Q: The target is a bacterial AtuA-like ferredoxin-fold domain-containing protein: MTTHSVSLHRIAMTRSGDKGDIANIGVVAFSADLYVLLKERLTPARVKQYFKNMVRGDIVIHPMDNIHALQIVMSRALDGGATRTLRFDQTGKSMSVLIQSLEIPFGDNEMALVPPRPPFELAE

The starting binder is a nanobody: QVQLVESGGALVQPGGSLRLSCAASGFTYSKSWDRWYRQAPGKEREWVAGIYSRYNSTSYEDSVKGRFTISRDDARNTVYLQMNSLKPEDTAVYYCAKRPRGYTPDGYDYWGQGTQVTVSS

Computed backbone of the complex, before any changes:
């Protein structure tokens, strides 16, 4: 049985917001079936591993089943004094853009759930 | 309630072909995630093929790629598995599974009772 790694941007829309040293990422799955997988596999541990030292505090994920969304709340994500705040300026990217490359494991049997090629192929 | 009935299983010679059907009765939306599984005696059930109607996307287990084709007929609410170039190792009970479109926290699948395929030399 082969396992695939699927980048988050293939299966969900992301959006971020910040207040103080708290970062929020909204993750809205493209389908109900993808939401079930994300709810199971997009865990605080996986998010922590992905961001490593960028997030020093706790990560809590709140499910919103009715809209197929996960709200990731990360404390101390933007804290770091002058040296830490420049890291985000130097990358030029929000955390919702950065998380788009986070990979979720999919089995062969689940790959049909992944939408076909990116939107530029669907802009007819 | 959704009920799934597989049919089309038979005894065939190696190299032969069969088409399995999975007819759904009851109510379903136009979108579903349909899959075929198989289980040989003394082995665990294994996934064979899947089709996701939202994108009309298909996927296949490596040993059946190029030989098996999954398809749907929405008018008949039926999913098919066309099996060509059959080999003795394809001998198994074949089951269909359906997850109807619509969110449920349980992610509930419906299963059929299975149909026997025997490929004997």
């Amino acid at each position: 049985m082969t396992t695939h790694s699927v980048s988050l941007h293939r299966i969900a829309m992301t959006r971020s917001g910040d207040k103080g040293d708290i970062a929020n990422i909204g993750v809205v799955a493209f389908s109900a079936d993808l939401y079930v997988l994300l709810k199971e596999r997009l865990t605080p541990a996986r998010v922590k591993q992905y961001f490593k030292n960028m997030v020093r505090g706790d990560i809590v994920i709140h499910p919103m089943d009715n809209i197929h969304a996960l709200q990731i709340v990360m404390s101390r994500a933007l804290d770091g004094g002058a040296t830490r705040t420049l890291r985000f300026d130097q990358t030029g990217k929000s955390m919702s853009v950065l998380i788009q490359s986070l990979e979720i494991p999919f089995g062969d049997n689940e790959m049909a759930l992944v939408p076909p090629r990116p939107p530029f192929e669907l802009a007819e | 309630q959704v009920q799934l009935v597989e049919s089309g299983g038979a005894l065939v010679q190696p190299g032969g072909s069969l088409r399995l059907s999975c007819a759904a009765s009851g109510f379903t939306y136009s979108k579903s995630w349909d899959r075929w599984y198989r289980q040989a005696p003394g082995k665990e059930r294994e996934w064979v093929a899947g089709i996701y109607s939202r994108y009309n996307s298909t996927s296949y287990e490596d040993s059946v790629k190029g030989r098996f084709t999954i398809s749907r007929d929405d008018a008949r609410n039926t999913v098919y598995l066309q099996m060509n170039s059959l080999k003795p190792e394809d001998t198994a009970v074949y089951y269909c599974a359906k997850r109807p479109r619509g969110y449920t926290p349980d992610g509930y699948d419906y299963w059929g009772q299975g149909t026997q395929v025997t490929v004997s030399s």

With residues numbered sequentially along each chain, how does it sit?

A: Its CDR2 residues Tyr52, Arg54, Tyr55 and Ser57 meet the target around Phe30 to Asp33 and Ala112 to Pro116. The binder's Trp33 and Trp47 lie against the target helix spanning Asp108 to Leu113, while Tyr103 in CDR3 reaches target Asp65. All structures and binding changes here are computational predictions, not observations.

Q: What impact do Y52I and Y103E have on binding strength?

A: Predicted binding strength falls sharply. In the parent sequence, the best design so far, Tyr52 hydrogen-bonds to target Ser31 and Asp33, and Tyr103 to target Asp65. Isoleucine lacks a hydroxyl, and glutamate may repel Asp65, but the variant has no reliable pose to show either effect.

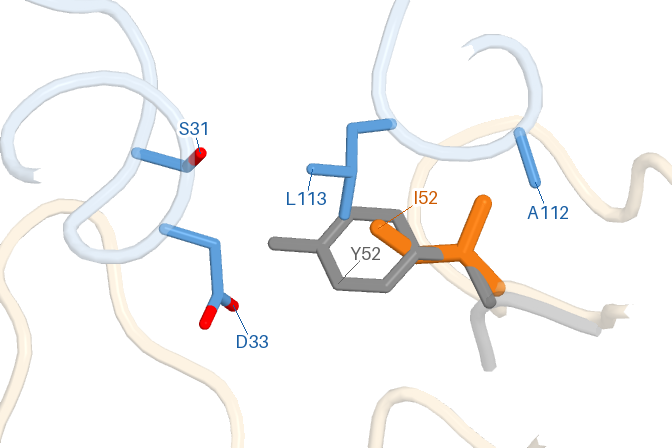
Y52I is overlaid on the parent pose near target Ser31, Asp33, Ala112 and Leu113, with the old side chain gray, the new orange and target residues blue. Here and below, any dashes link polar atoms that lie close in one sampled model; some don't hold up in repeat predictions, and the text doesn't count them.

Q: After G50F and S57Q, does the nanobody bind more or less avidly?

A: Far less avidly, the prediction says. In CDR2, Gly50 has no steady contact, while Ser57 hydrogen-bonds to the backbone of target Ala112. Larger side chains might crowd this spot, though the new placement is uncertain.

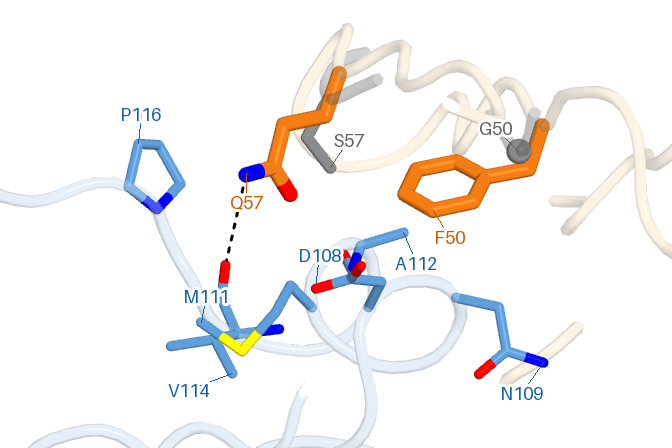
G50F and S57Q are shown with target Asp108, Met111, Ala112 and Val114.

Q: Suppose someone swaps in Y55V and S59L. Is that an upgrade?

A: No, a large predicted downgrade, with no dependable pose. Tyr55 rests on target Val114, Pro115 and Pro116, while Ser59, also in CDR2, grazes target Asp108 and Ala112. Valine may be too short to cover the prolines, but either substitution could be responsible.

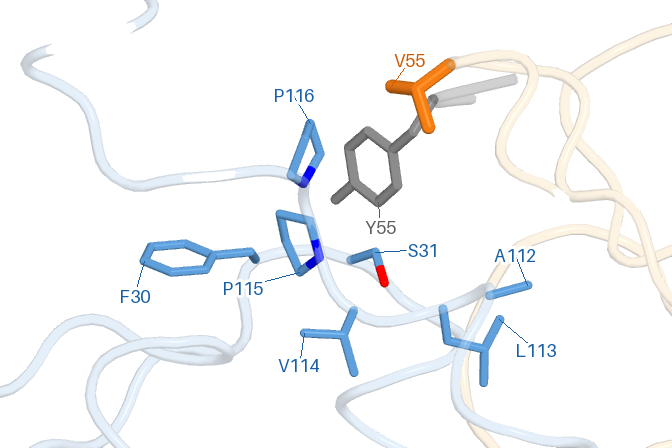
Y55V is overlaid on the parent pose near target Val114, Pro115 and Pro116.

Q: How do W33Y and Y52N affect binding strength?

A: Computed binding strength drops steeply. Trp33 in CDR1 lies against target Glu110 and Leu113, and Tyr52 against target Ala112 and Leu113. Shrinking both plausibly uncovers that leucine, although the new contacts cannot be established.

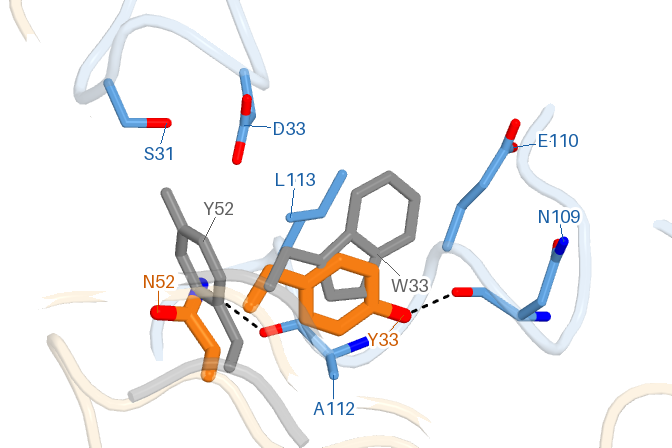
W33Y and Y52N are shown with target Ser31, Asp33, Glu110 and Leu113.

Q: With W33V alone, is binding more or less avid?

A: Much less avid in the prediction, which finds no convincing pose. This trial isolates Trp33. Valine is hydrophobic too, so the broad ring's reach across target Glu110 and Leu113 is probably what matters.

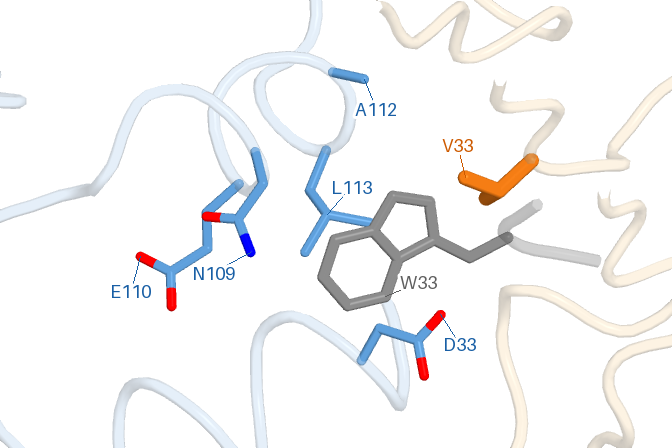
W33V is shown with target Asn109, Glu110 and Leu113.

Q: Would W33R with Y52M be an upgrade?

A: No, a major predicted downgrade, with the placement unresolved. Arginine could in principle pair with target Glu110, and methionine could cover target Leu113. Together, these flexible chains apparently cannot replace two rings and the tyrosine's hydrogen bonds.

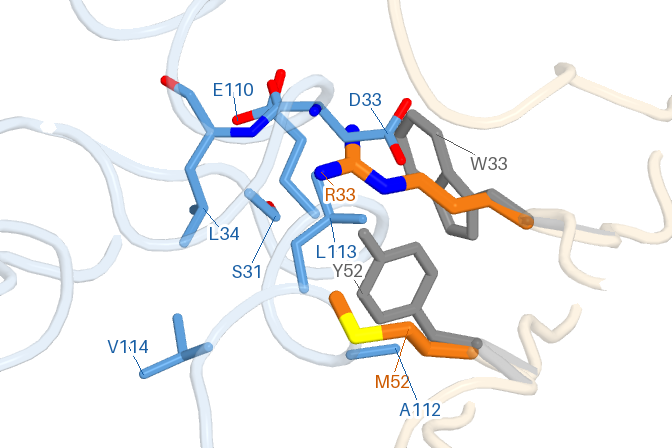
W33R and Y52M are overlaid on the parent pose near target Asp33, Glu110 and Leu113.

Q: What is the impact of Y52G and R99H?

A: Predicted binding weakens greatly, and no clear pose emerges. Glycine removes the side chain that bridges target Ser31 and Asp33 to Ala112 and Leu113. Arg99 in CDR3 only brushes target Asp33 here, but its replacement may also contribute.

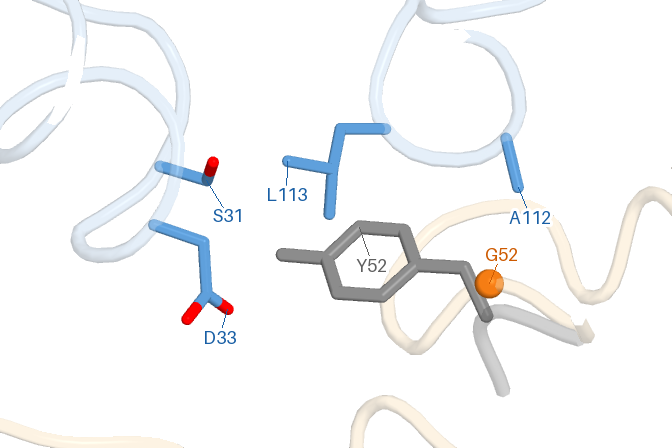
Y52G is overlaid on the parent pose near target Ser31, Asp33, Ala112 and Leu113.

Q: After S57N and G107P, does it bind more or less avidly?

A: More avidly, by prediction, and this becomes the parent sequence. Asn57 keeps serine's hydrogen bond to the backbone of target Ala112 and adds one to that of Val114. In CDR3, Pro107 meets target Val36, where glycine had no steady contact, and may stiffen the loop. Binder Arg54 loses its bond to the backbone of target Phe30. Neither substitution can take sole credit.

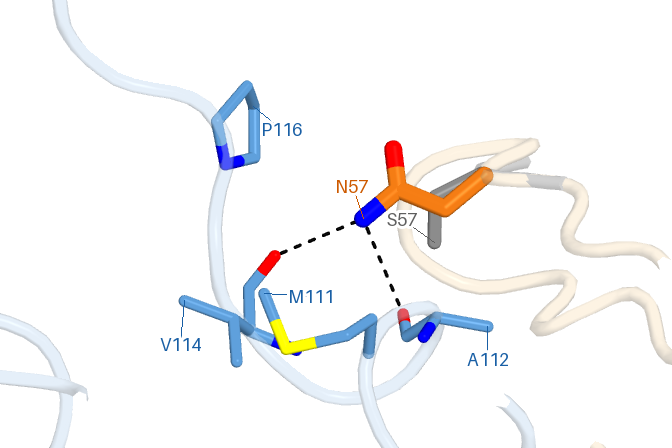
S57N is shown with target Met111, Ala112, Val114 and Pro116.

Q: Suppose Y52N and P105L go into that parent. An upgrade?

A: No, a steep computed downgrade, without a trustworthy pose. Tyr52 hydrogen-bonds to target Asp33 and covers Ala112 and Leu113, while Pro105 in CDR3 rests on target Asp65. Asparagine may fall short of its partners, and leucine may loosen the loop.

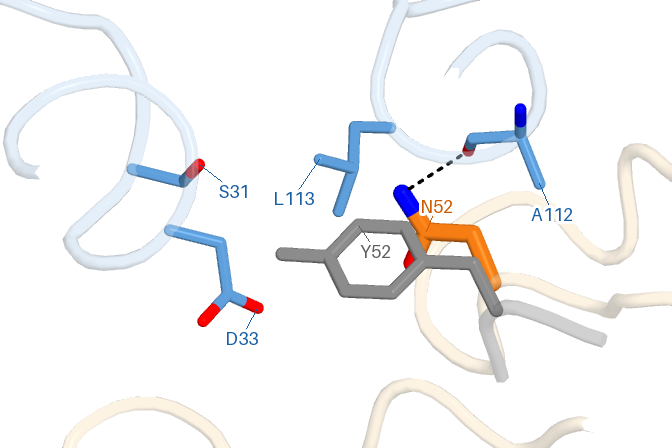
Y52N is shown with target Ser31, Asp33, Ala112 and Leu113.

Q: What do Y52V and R54M do to binding strength?

A: It is predicted to fall a long way. Valine cannot keep Tyr52's hydrogen bond to target Asp33, and methionine removes the charge of Arg54, which only skims target Phe30 in this parent. The variant cannot be placed reliably, so the cause stays uncertain.

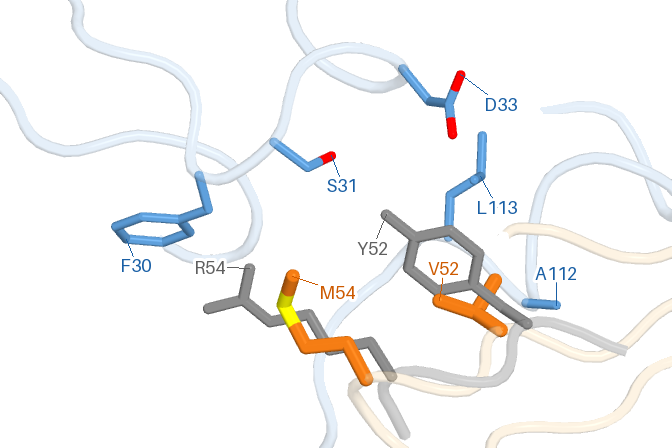
Y52V and R54M are shown with target Phe30, Ser31, Asp33 and Leu113.

Q: After Y55F, is binding more or less avid?

A: Far more avid in the prediction, so Y55F joins the parent sequence. Tyrosine lies on target Val114, Pro115 and Pro116, whereas phenylalanine settles among Phe30, Ser31, Leu34, Leu113 and Pro115. Shedding the hydroxyl probably lets the ring enter this largely hydrophobic pocket. Binder Tyr52 and Arg54 regain hydrogen bonds to target Ser31 and the Phe30 backbone, respectively, while binder Tyr103 leaves target His68.

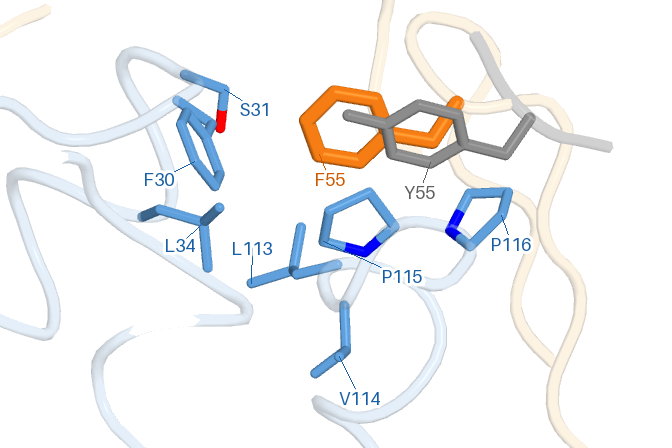
Y55F is shown with target Phe30, Leu34, Leu113 and Pro115.

Q: Would swapping in R99N be an upgrade?

A: No, a large predicted downgrade. In this parent, Arg99 forms a salt bridge with target Asp33, whereas the shorter, neutral asparagine makes no steady contact. Binder Pro107 also leaves target Val36, and binder Trp47 picks up target Met1. The lost charge pair is the likeliest explanation.

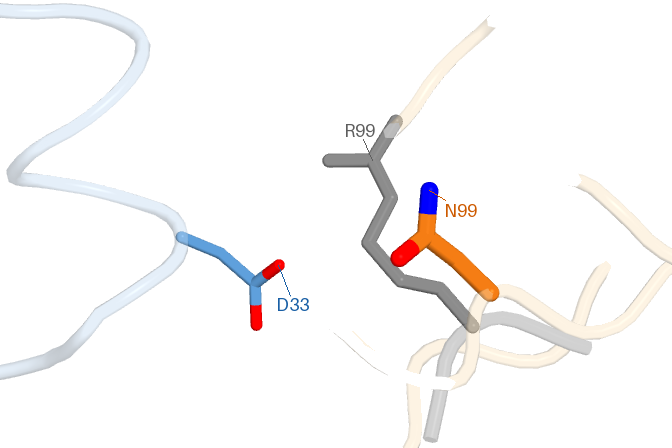
R99N is shown with target Asp33.

Q: How does binding strength respond to S59Y and P105A?

A: It decreases sharply in the prediction, leaving no credible pose. Ser59 now sits against target Met111 and Ala112, where tyrosine may not fit. Alanine removes the proline ring that touches target Asp65. Their effects cannot be separated.

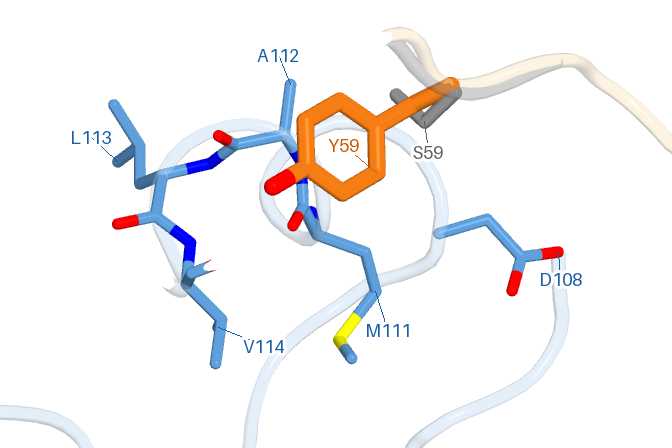
S59Y is overlaid on the parent pose near target Asp108, Met111 and Ala112.

Q: With F55W and N57S, does it bind more or less avidly?

A: More avidly, as modelled, and both enter the parent sequence. Trp55 keeps most of phenylalanine's contacts, trades target Leu34 for Pro116, and hydrogen-bonds to the backbone of target Leu113. Ser57 retains the bond to target Ala112 but gives up the one to Val114. Tryptophan's broad ring and NH donor may outweigh that loss, though this trial tests only the pair.

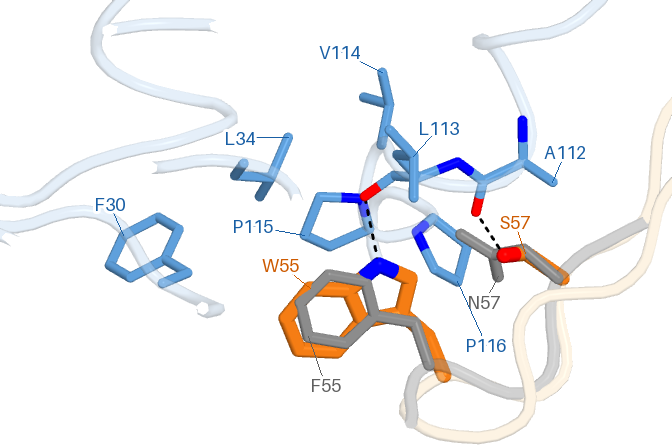
F55W and N57S are shown with target Phe30, Ala112, Leu113, Val114 and Pro116.

Q: Suppose someone introduces G50K and Y52H. Is that an upgrade?

A: No, a severe predicted downgrade, with no settled placement. Gly50 lies just within reach of target Ala112, perhaps leaving little room for lysine. Histidine is aromatic but may not reach target Ser31 and Asp33 as Tyr52 does.

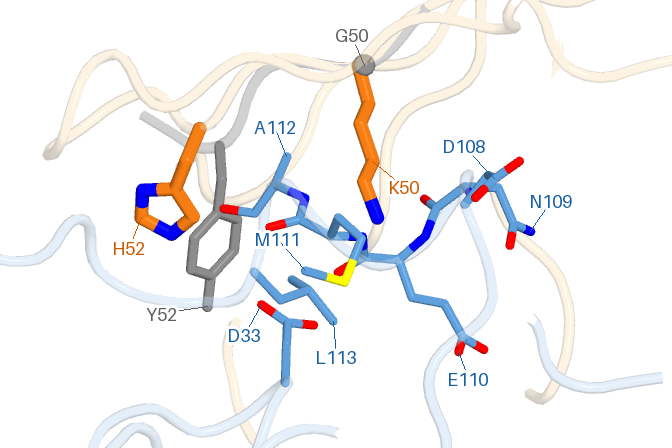
G50K and Y52H are overlaid on the parent pose near target Asp33, Asp108, Ala112 and Leu113.

Q: What is the impact of Y52N by itself?

A: Predicted binding strength falls greatly, and the pose becomes unreliable. Here the loss belongs to position 52 alone. Asparagine can form hydrogen bonds, but probably cannot reach target Ser31 and Asp33 while also covering Ala112 and Leu113.

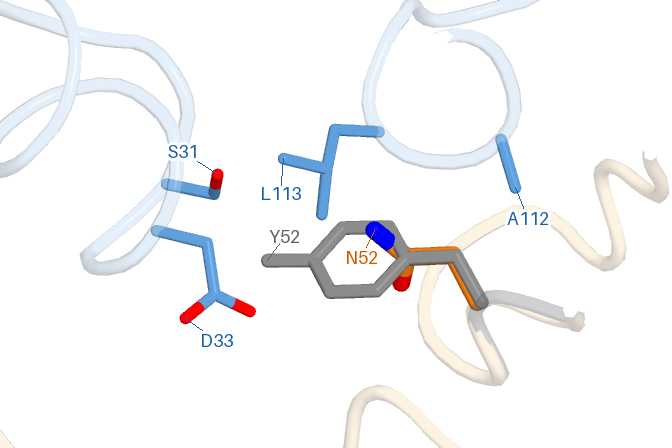
Y52N is shown with target Ser31, Asp33, Ala112 and Leu113.

Q: Which design ranks best overall?

A: The one from the F55W and N57S trial, which has a confidently modelled interface and far better predicted binding than the start. With position 57 back to serine, its net substitutions are Y55W and G107P: QVQLVESGGALVQPGGSLRLSCAASGFTYSKSWDRWYRQAPGKEREWVAGIYSRWNSTSYEDSVKGRFTISRDDARNTVYLQMNSLKPEDTAVYYCAKRPRGYTPDPYDYWGQGTQVTVSS

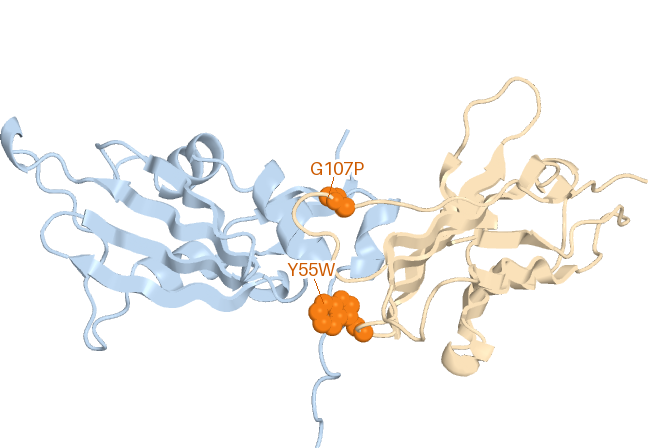
The final complex shows the target in pale blue and the binder in pale orange, with binder Trp55 and Pro107 as orange spheres.

Q: What does this target want from a binder?

A: The predictions favor aromatic side chains around target Leu113: a broad Trp33, a Tyr52 that also bonds to target Ser31 and Asp33, and phenylalanine or tryptophan over tyrosine at binder position 55. They favor a long, positive Arg99 opposite target Asp33. Serine or asparagine at binder position 57 can bond to the backbone of target Ala112, and Pro107 covers target Val36, though neither position is tested alone.

The clearest things to avoid are shrinking Trp33 or Tyr52 and losing Arg99's salt bridge. Bulk at binder positions 50 and 59, valine at 55, and replacing Arg54, Tyr103 or Pro105 also look unfavorable, but that evidence comes only from paired substitutions.